Scientist: Which surface of the target does this minibinder cover?

Colleague: It covers a stretch of hydrophobic loop, with the helices, strand and loops around it, on bacterial D-glycero-beta-D-manno-heptose 1-phosphate adenylyltransferase. All the structures and binding effects here are computed, not measured.

Scientist: The target sequence is: MLSLLKSKLIILPQLLSIVQERKIKGEKLVFTNGCFDVIHVGHLRYLEKAKKLGDFLVIGMNSDSSVRALKGKGRPFVPEMERAEILSALVFVDYIVIFSEMRPDNLIEHLKPDFHVKGGDYRKDDLPESALVEKYGGRVIILEHIPGKSTTCMAEEICRKFK

The 92-residue starting binder is: SRAAAIKEAGEDRALLLRIRYYRLTSQAYGYIGGKDEAAFKEAKKLMKEYETAFLQDFLAGKKDDTKKMSEQLDIAEAALDKLEALVAKFLP

The predicted pose of the binder on its target:
């Protein structure tokens, strides 16, 4: 749905303007990043919990080149604009920014989210961005994953079942 | 109304330019980054030119200044045309 993408897909300078206005009103920014390649129920429950931590949720989504650099040949399964359009359809997603760097550090440095959210098998001390978030007074929140739900697990199961 | 239709068309154009910007940015990182430092620096300069113009379009939209919106989208598109030409040199 291009109408949802029109309202939610944004570039960083526009987003910074919006974030500044909303923070002046006392609103809390939640940020999370990821590839979001082949959406599953684990993503939905994760994003709903993330949104509930604050007033608006921004997704930093890896571009196609960024996913390829992180995950290698054959990934992403879904092109970046389709991934963004799918995310835009979720009621708990407010804005989507795409980034081509390997890590979200530039987005975090500019946006200064009140809450930076990561998935369940990370420890705060092991996240490279924890020091960055803590430096400006933000909080890193680790949310539990649903066991066995990942894009890789789904792809492997599909291959096993549909030879 | 005519004014509402013009504004909606401008917002549709702005979306298409954002999609193009993200595609070209992804291609610049994938095909130029780590391979030609001078070209990548130029690509990032062009990305910044787009971003500056696009912010001005957004701010003009808040004032319903459709003329300034169109002018800023023209500047943004010109930056993307240059970026596309640069990226094309590195595509397989």
């Amino acid at each position: 749905m291009l109408s949802l993408l029109k309202s939610k897909l944004i570039i960083l300078p526009q987003l910074l303007s919006i974030v500044q206005e909303r923070k002046i009103k006392g609103e809390k920014l939640v940020f999370t990043n990821g590839c979001f390649d082949v959406i599953h129920v684990g993503h939905l429950r994760y994003l709903e919990k993330a949104k509930k931590l604050g007033d608006f949720l921004v997704i930093g989504m890896n571009s196609d080149s960024s996913v390829r650099a992180l995950k290698g040949k054959g990934r992403p399964f879904v092109p970046e604009m389709e991934r963004a359009e799918i995310l835009s359809a979720l009621v708990f997603v407010d804005y989507i920014v795409i980034f081509s760097e390997m890590r979200p550090d530039n987005l975090i440095e500019h946006l200064k989210p009140d809450f930076h959210v990561k998935g369940g098998d990370y420890r705060k001390d092991d996240l490279p961005e924890s020091a960055l978030v803590e430096k400006y007074g933000g909080r890193v929140i680790i949310l539990e994953h649903i066991p066995g739900k990942s894009t890789t697990c789904m792809a492997e199961e599909i291959c096993r079942k549909f030879k | 109304s005519r004014a509402a239709a013009i504004k909606e068309a401008g917002e549709d154009r702005a979306l298409l330019l954002r999609i193009r910007y993200y595609r070209l940015t992804s291609q610049a990182y994938g095909y130029i980054g780590g391979k030609d430092e001078a070209a990548f620096k130029e690509a990032k300069k062009l990305m910044k030119e787009y971003e500056t113009a696009f912010l001005q379009d957004f701010l003009a939209g808040k004032k319903d200044d459709t003329k300034k919106m169109s002018e800023q989208l023209d500047i943004a598109e010109a930056a993307l045309d240059k970026l596309e030409a640069l990226v094309a040199k590195f595509l397989p």

How do they meet?

Colleague: On binder helix 1, R18 and Y22 hydrogen-bond to the backbone of the target's L9–I11 loop, while S26 reaches target S65. Helix 2 lies along target I11, P13, Q14 and I18. Each round modifies the best design so far, the reference, and is compared with it.

Scientist: What happens in round 1, with L15A/E51D/F58L?

Colleague: Binder L15, on helix 1, rests against target L2, L5 and K6. On helix 2, E51 touches target I11 and P13, and F58 touches Q14 and I18. The substitutions are predicted to impair binding greatly, and no reliable placement emerges. All three shorten side chains, probably removing packing.

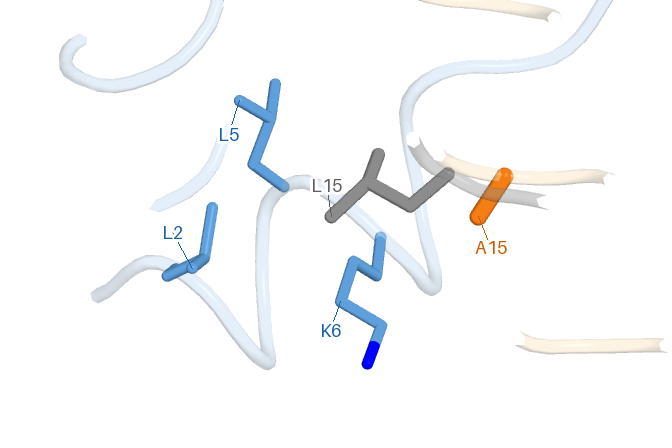
L15A beside target L2, L5 and K6, with the old side chain gray, the new one orange and target residues blue. Each close-up shows one of several predicted models, with close polar atoms joined by dashes; the text goes by what most predictions agree on, which may be fewer bonds.

Scientist: And round 2, E8L/Y29F/F58W?

Colleague: On helix 1, E8 grazes target K6 and Y29 lies against target S100 and E101; F58 covers target Q14 and I18. The modelled interface is about as good as before, so the reference stays. L8 has no persistent contact, F29 keeps the tyrosine's partners, and W58 adds target S17. The Y29 hydroxyl therefore looks dispensable.

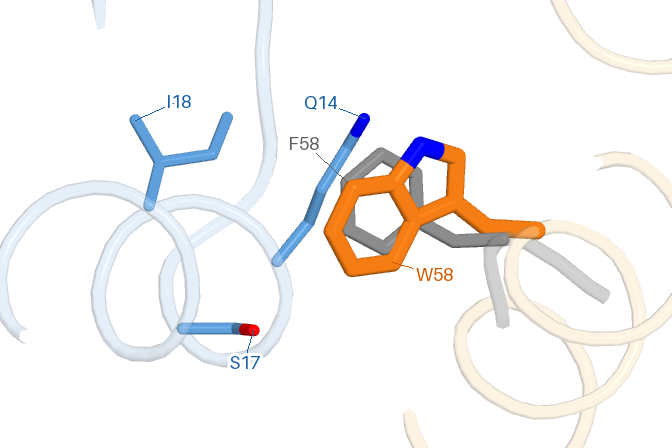
F58W with target Q14, S17 and I18.

Scientist: Round 3 brings S26D/Y29N/F58M. What do these replace?

Colleague: They replace the same two rings, plus a serine hydrogen-bonded to target S65. The calculation disfavors the set. D26 bonds to target S63 and S65 but sits near the like-charged E80. N29 bonds to target S100, and M58 keeps only target Q14. Binder K62 also loses its salt bridge to target E21. The new polar contacts apparently cannot repay these losses.

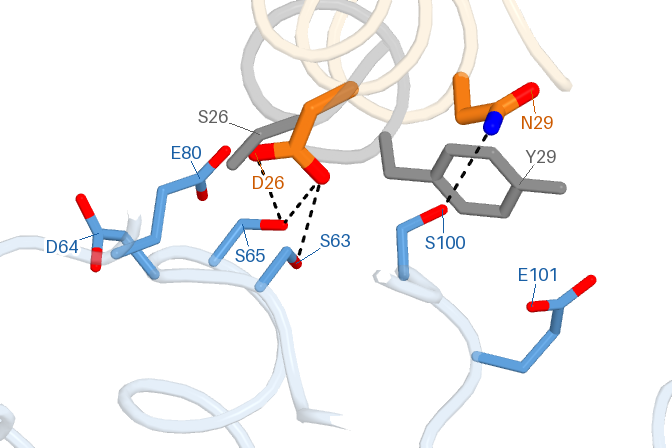
S26D/Y29N with target S63, S65, E80, S100 and E101.

Scientist: What about Y22N/S26H/F54Y in round 4?

Colleague: Y22 nestles among target L9, I11, M81 and I98 and bonds to the backbone of I10 and I98. S26 holds target S65, and F54, on helix 2, touches target I11 and Q14. The modelled interface deteriorates sharply, leaving no trustworthy pose. Asparagine probably cannot match the tyrosine's reach, though the other substitutions may contribute.

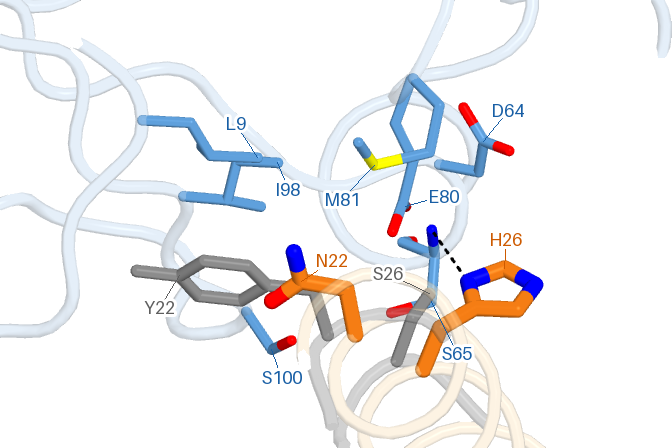
Y22N/S26H with target L9, S65, M81 and I98.

Scientist: How does round 5, Y22M/G30Y/E51Y, fare?

Colleague: Alongside Y22 in its hydrophobic site, it changes G30, which brushes target S65, and E51, beside target I11 and P13. It is strongly disfavored by the calculation. The binder relocates, putting M22 on target I86 and L90, Y30 on V91 and F92, and Y51 on M154. Losing the tyrosine while adding bulk elsewhere may spoil the original fit.

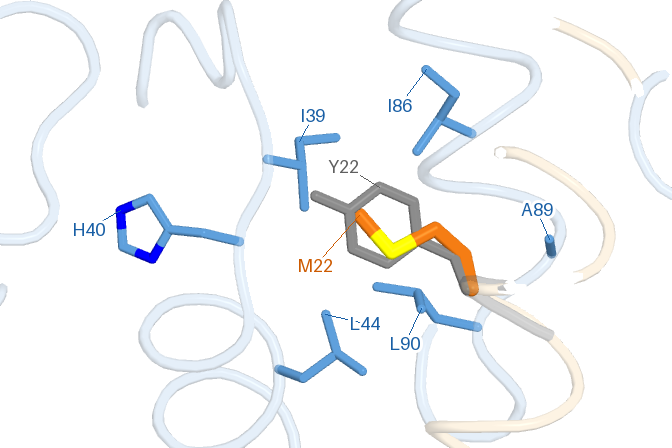
Y22M, with the old binder laid onto the new pose, near target I86, A89 and L90.

Scientist: And R18K/Y22M/Y29D in round 6?

Colleague: R18 bonds to the backbone of target K6 and L9 and leans on I11. Y22 bridges the target's loop and strand, and Y29 meets target S100 and E101. Predicted binding is severely impaired, with no dependable placement. Backbone bonds are plausibly lost, and D29 might repel target E101.

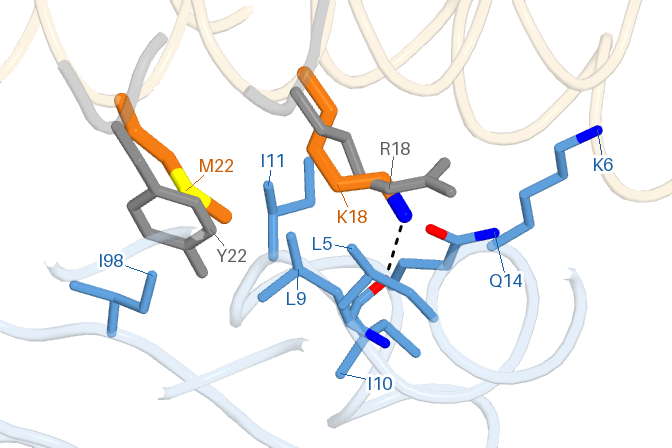
R18K/Y22M with target K6, L9, I10, I11 and I98.

Scientist: Round 7 is E51N/K62I, both on helix 2. What follows?

Colleague: E51 lies against target I11 and P13, and K62 pairs with target E21. The modelled interface deteriorates greatly. N51 reaches only P13, and I62 holds nothing steadily. Binder Y22 also loses target M81 and its bond to I98, suggesting that changes on helix 2 can unsettle helix 1.

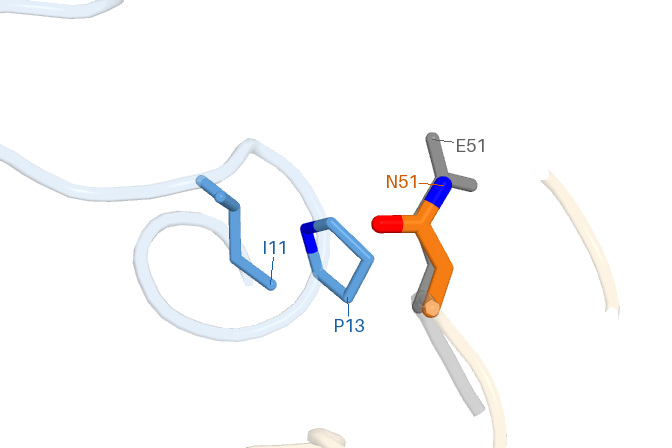
E51N with target I11 and P13.

Scientist: What does L15W/Y29K do in round 8?

Colleague: L15 sits on target L2, L5 and K6, and Y29 on target S100 and E101. The calculation heavily disfavors the pair. W15 gains target L9, but K29 keeps only S100, and binder I19, Y22 and S26 all lose contacts. The bulky indole may shift the helix, although its effect is not isolated.

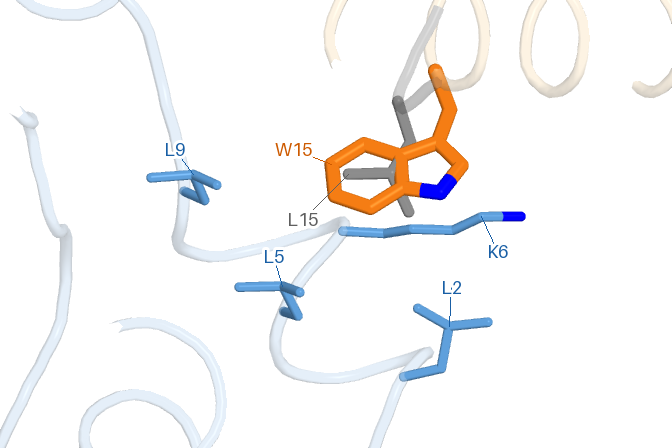
L15W with target L2, L5, K6 and L9.

Scientist: And round 9, L15Y/Y29K/F58M?

Colleague: It changes those same two sites, along with F58 over target Q14 and I18. This is predicted to impair binding severely. No convincing pose forms, so there are no contacts to explain the result.

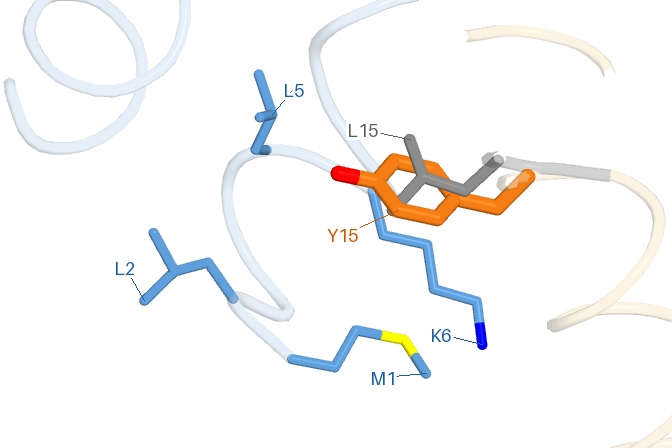
L15Y with target M1, L2, L5 and K6.

Scientist: What comes of Y29N/F58M in round 10?

Colleague: Those rings cover target S100 and E101, and Q14 and I18, respectively. The modelled interface deteriorates steeply. N29 retains only S100 and M58 only Q14, while binder K62 loses its salt bridge and Y22 its bond to target I98. Broad rings may brace the edges. Round 3 has these substitutions too and suffers less, so S26D seems to compensate partly in this background.

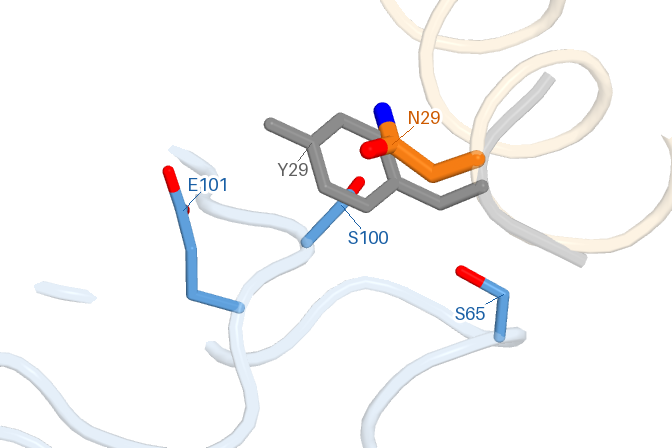
Y29N with target S65, S100 and E101.

Scientist: How about Y22I/Y29L in round 11?

Colleague: Y22 both packs and bonds to the target backbone, while Y29 rests on target S100 and E101. The pair is strongly disfavored by the calculation. I22 still touches target L9, M81 and I98 but makes no hydrogen bonds, and L29 touches only S100. Binder S26 trades some bonding to target S65 for S100. Hydrophobicity alone appears insufficient.

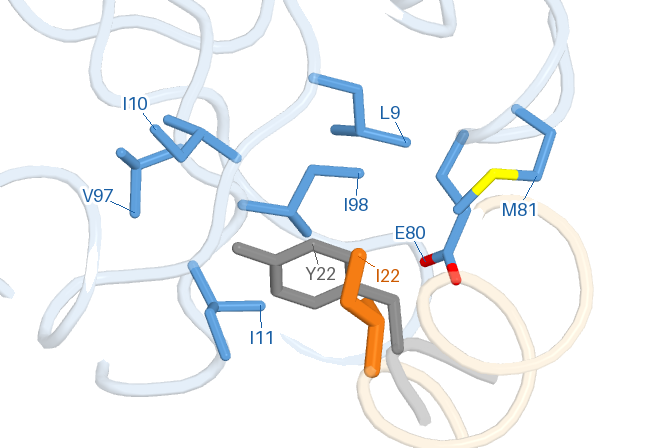
Y22I with target L9, I10, I11, M81 and I98.

Scientist: Round 12 makes R18I/Y22L/T25S. With what result?

Colleague: R18 and Y22 grip the target loop's backbone, whereas T25, also on helix 1, just skims target S100. Binding is predicted to be greatly impaired. I18 on the binder touches target L9, L22 touches target L9 and I98, and S25 remains marginal. Binder L15 slips off target L2 and L5. Removing both grips on the backbone is a likely cause.

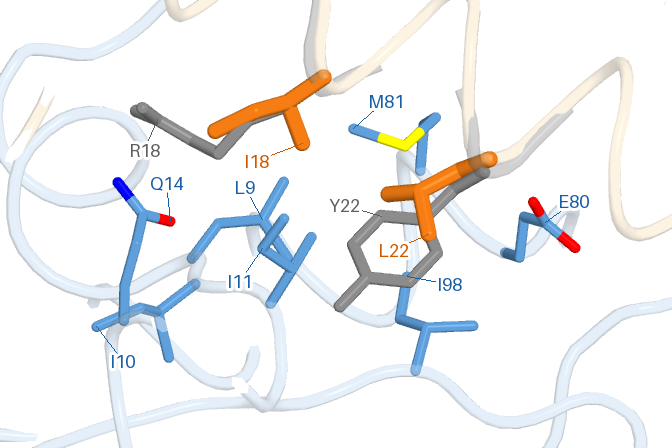
R18I/Y22L with target L9, I10, I11 and I98.

Scientist: And L15F/R18V in round 13?

Colleague: L15 contacts target L2, L5 and K6, and R18 bonds to the backbone of target K6 and L9. The modelled interface improves, and this becomes the reference. F15 lies on target L5 and K6, and V18 on target L9 and I11. Nonpolar packing may make up for the arginine's bonds while Y22 remains, but neither substitution can be credited alone.

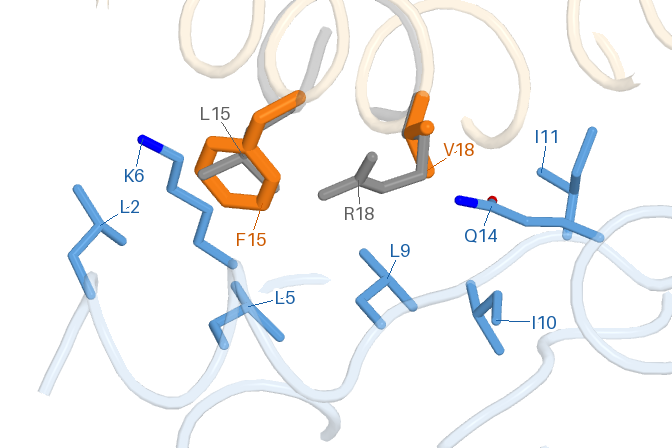
L15F/R18V with target L5, K6, L9 and I11.

Scientist: What happens with V18R/I19M/F54G in round 14?

Colleague: V18 touches target L9 and I11, its neighbor I19 touches target M81, and F54 covers target I11 and Q14. The calculation disfavors this by a wide margin. The binder sits differently, with M19 on target L9 and I10, and neither R18 nor G54 in lasting contact. Replacing the branched isoleucine may disturb the seating.

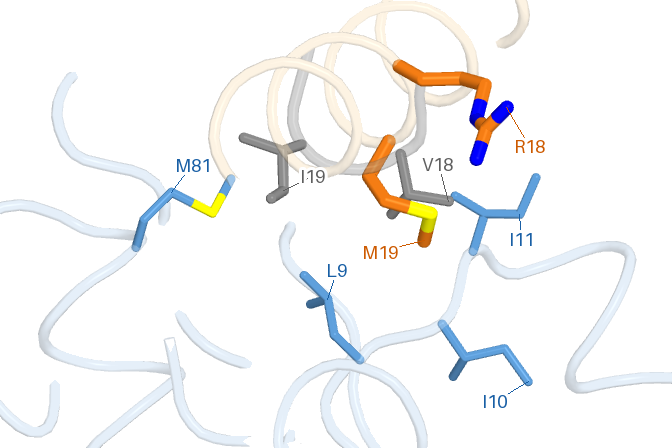
V18R/I19M with target L9, I10, I11 and M81.

Scientist: And round 15, Y22E/S26K/Y50W?

Colleague: Y22 fills its hydrophobic site, S26 now bonds to target E80 as well as S65, and Y50, on helix 2, touches target I11. The modelled interface deteriorates drastically, and the binder's position is uncertain. Burying a charge at 22 is probably costly, and the larger residues may crowd their sites.

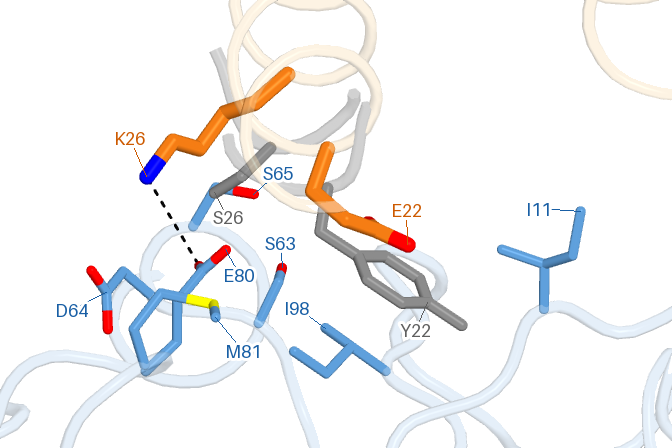
Y22E/S26K with target I11, S65, E80, M81 and I98.

Scientist: How does V18R/F54G/D64N do in round 16?

Colleague: V18 and F54 flank target I11, and binder D64 lies in a loop with no stable target contact. The set is predicted to improve binding and is carried forward as the reference. R18 regains its backbone bonds to target K6 and L9 and lies against I10 and I11. The G54 backbone bonds to target Q14, and binder K62 adds a bond to target S17, perhaps because helix 2 can approach more closely. Round 14 shares V18R/F54G, so keeping I19, gaining N64, or both must matter.

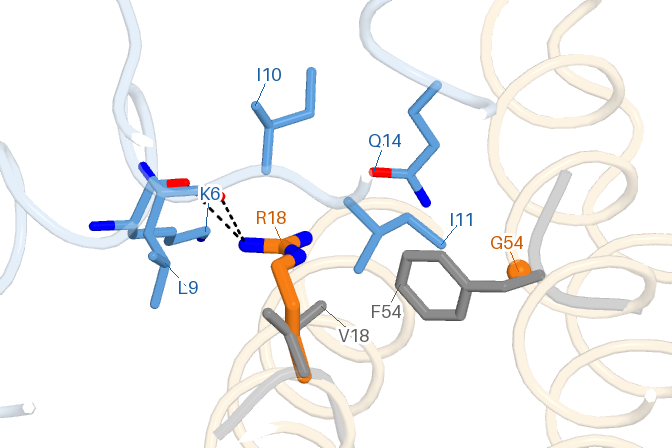
V18R/F54G with target K6, L9, I10, I11 and Q14.

Scientist: What about F15L/G54I/N64D in round 17?

Colleague: F15 rests on target L5 and K6, G54 bonds to target Q14, and N64 has no steady partner. The calculation disfavors the change, so the reference stands. L15 touches target M1, L5 and K6, and binder D64 stays unengaged. I54 packs against target I11 and Q14 without the hydrogen bond, and binder Y22 loses its packing on target I10. Bulk at 54 may prevent the closer fit, though three positions change together.

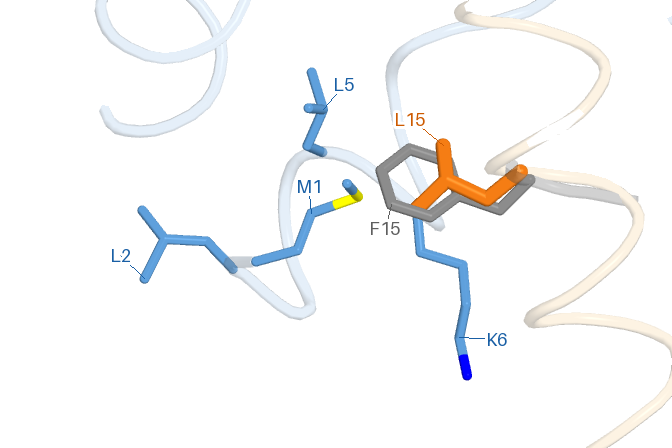
F15L with target M1, L2, L5 and K6.

Scientist: Which design is best overall?

Colleague: The one from round 16, which differs from the start by L15F/F54G/D64N. The calculation favors it greatly over the start, and its interface is confidently predicted. Its sequence is: SRAAAIKEAGEDRAFLLRIRYYRLTSQAYGYIGGKDEAAFKEAKKLMKEYETAGLQDFLAGKKNDTKKMSEQLDIAEAALDKLEALVAKFLP

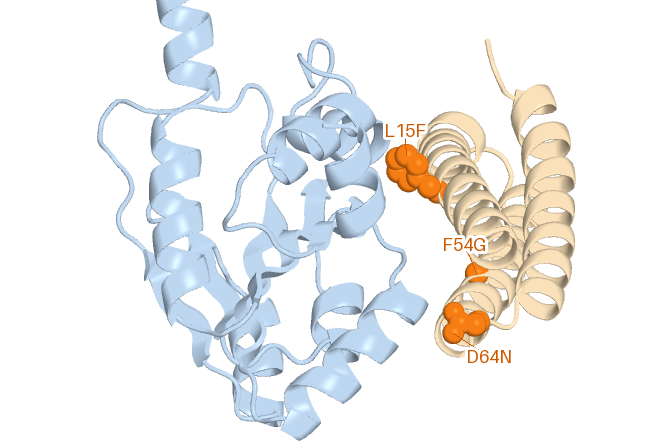
The whole final complex, with the target pale blue, the binder pale orange and side chains that differ from the start as orange spheres.

Scientist: So what does this target want from a binder?

Colleague: The predictions favor packing around the target's L9–I11 loop combined with hydrogen bonds to its backbone. Binder Y22 supplies both, as does R18, although valine at 18 is accommodated alongside F15. Binder I19 covers target M81, and Y21 and Y50 cover target I11. Around that core, they favor phenylalanine at binder position 15, a small hydrogen-bonding residue at 26, aromatic rings at 29 and 58, and glycine at 54 in company with R18, I19 and N64. They also favor retaining E51 against target P13, and the salt bridges from binder D12 and K62 to target K6 and E21 persist in the best design.

They disfavor every tested combination that replaces Y22, shortens E51, removes the ring at 29 or 58, or puts a large residue at 26. Because the substitutions come in groups, these preferences remain inferences.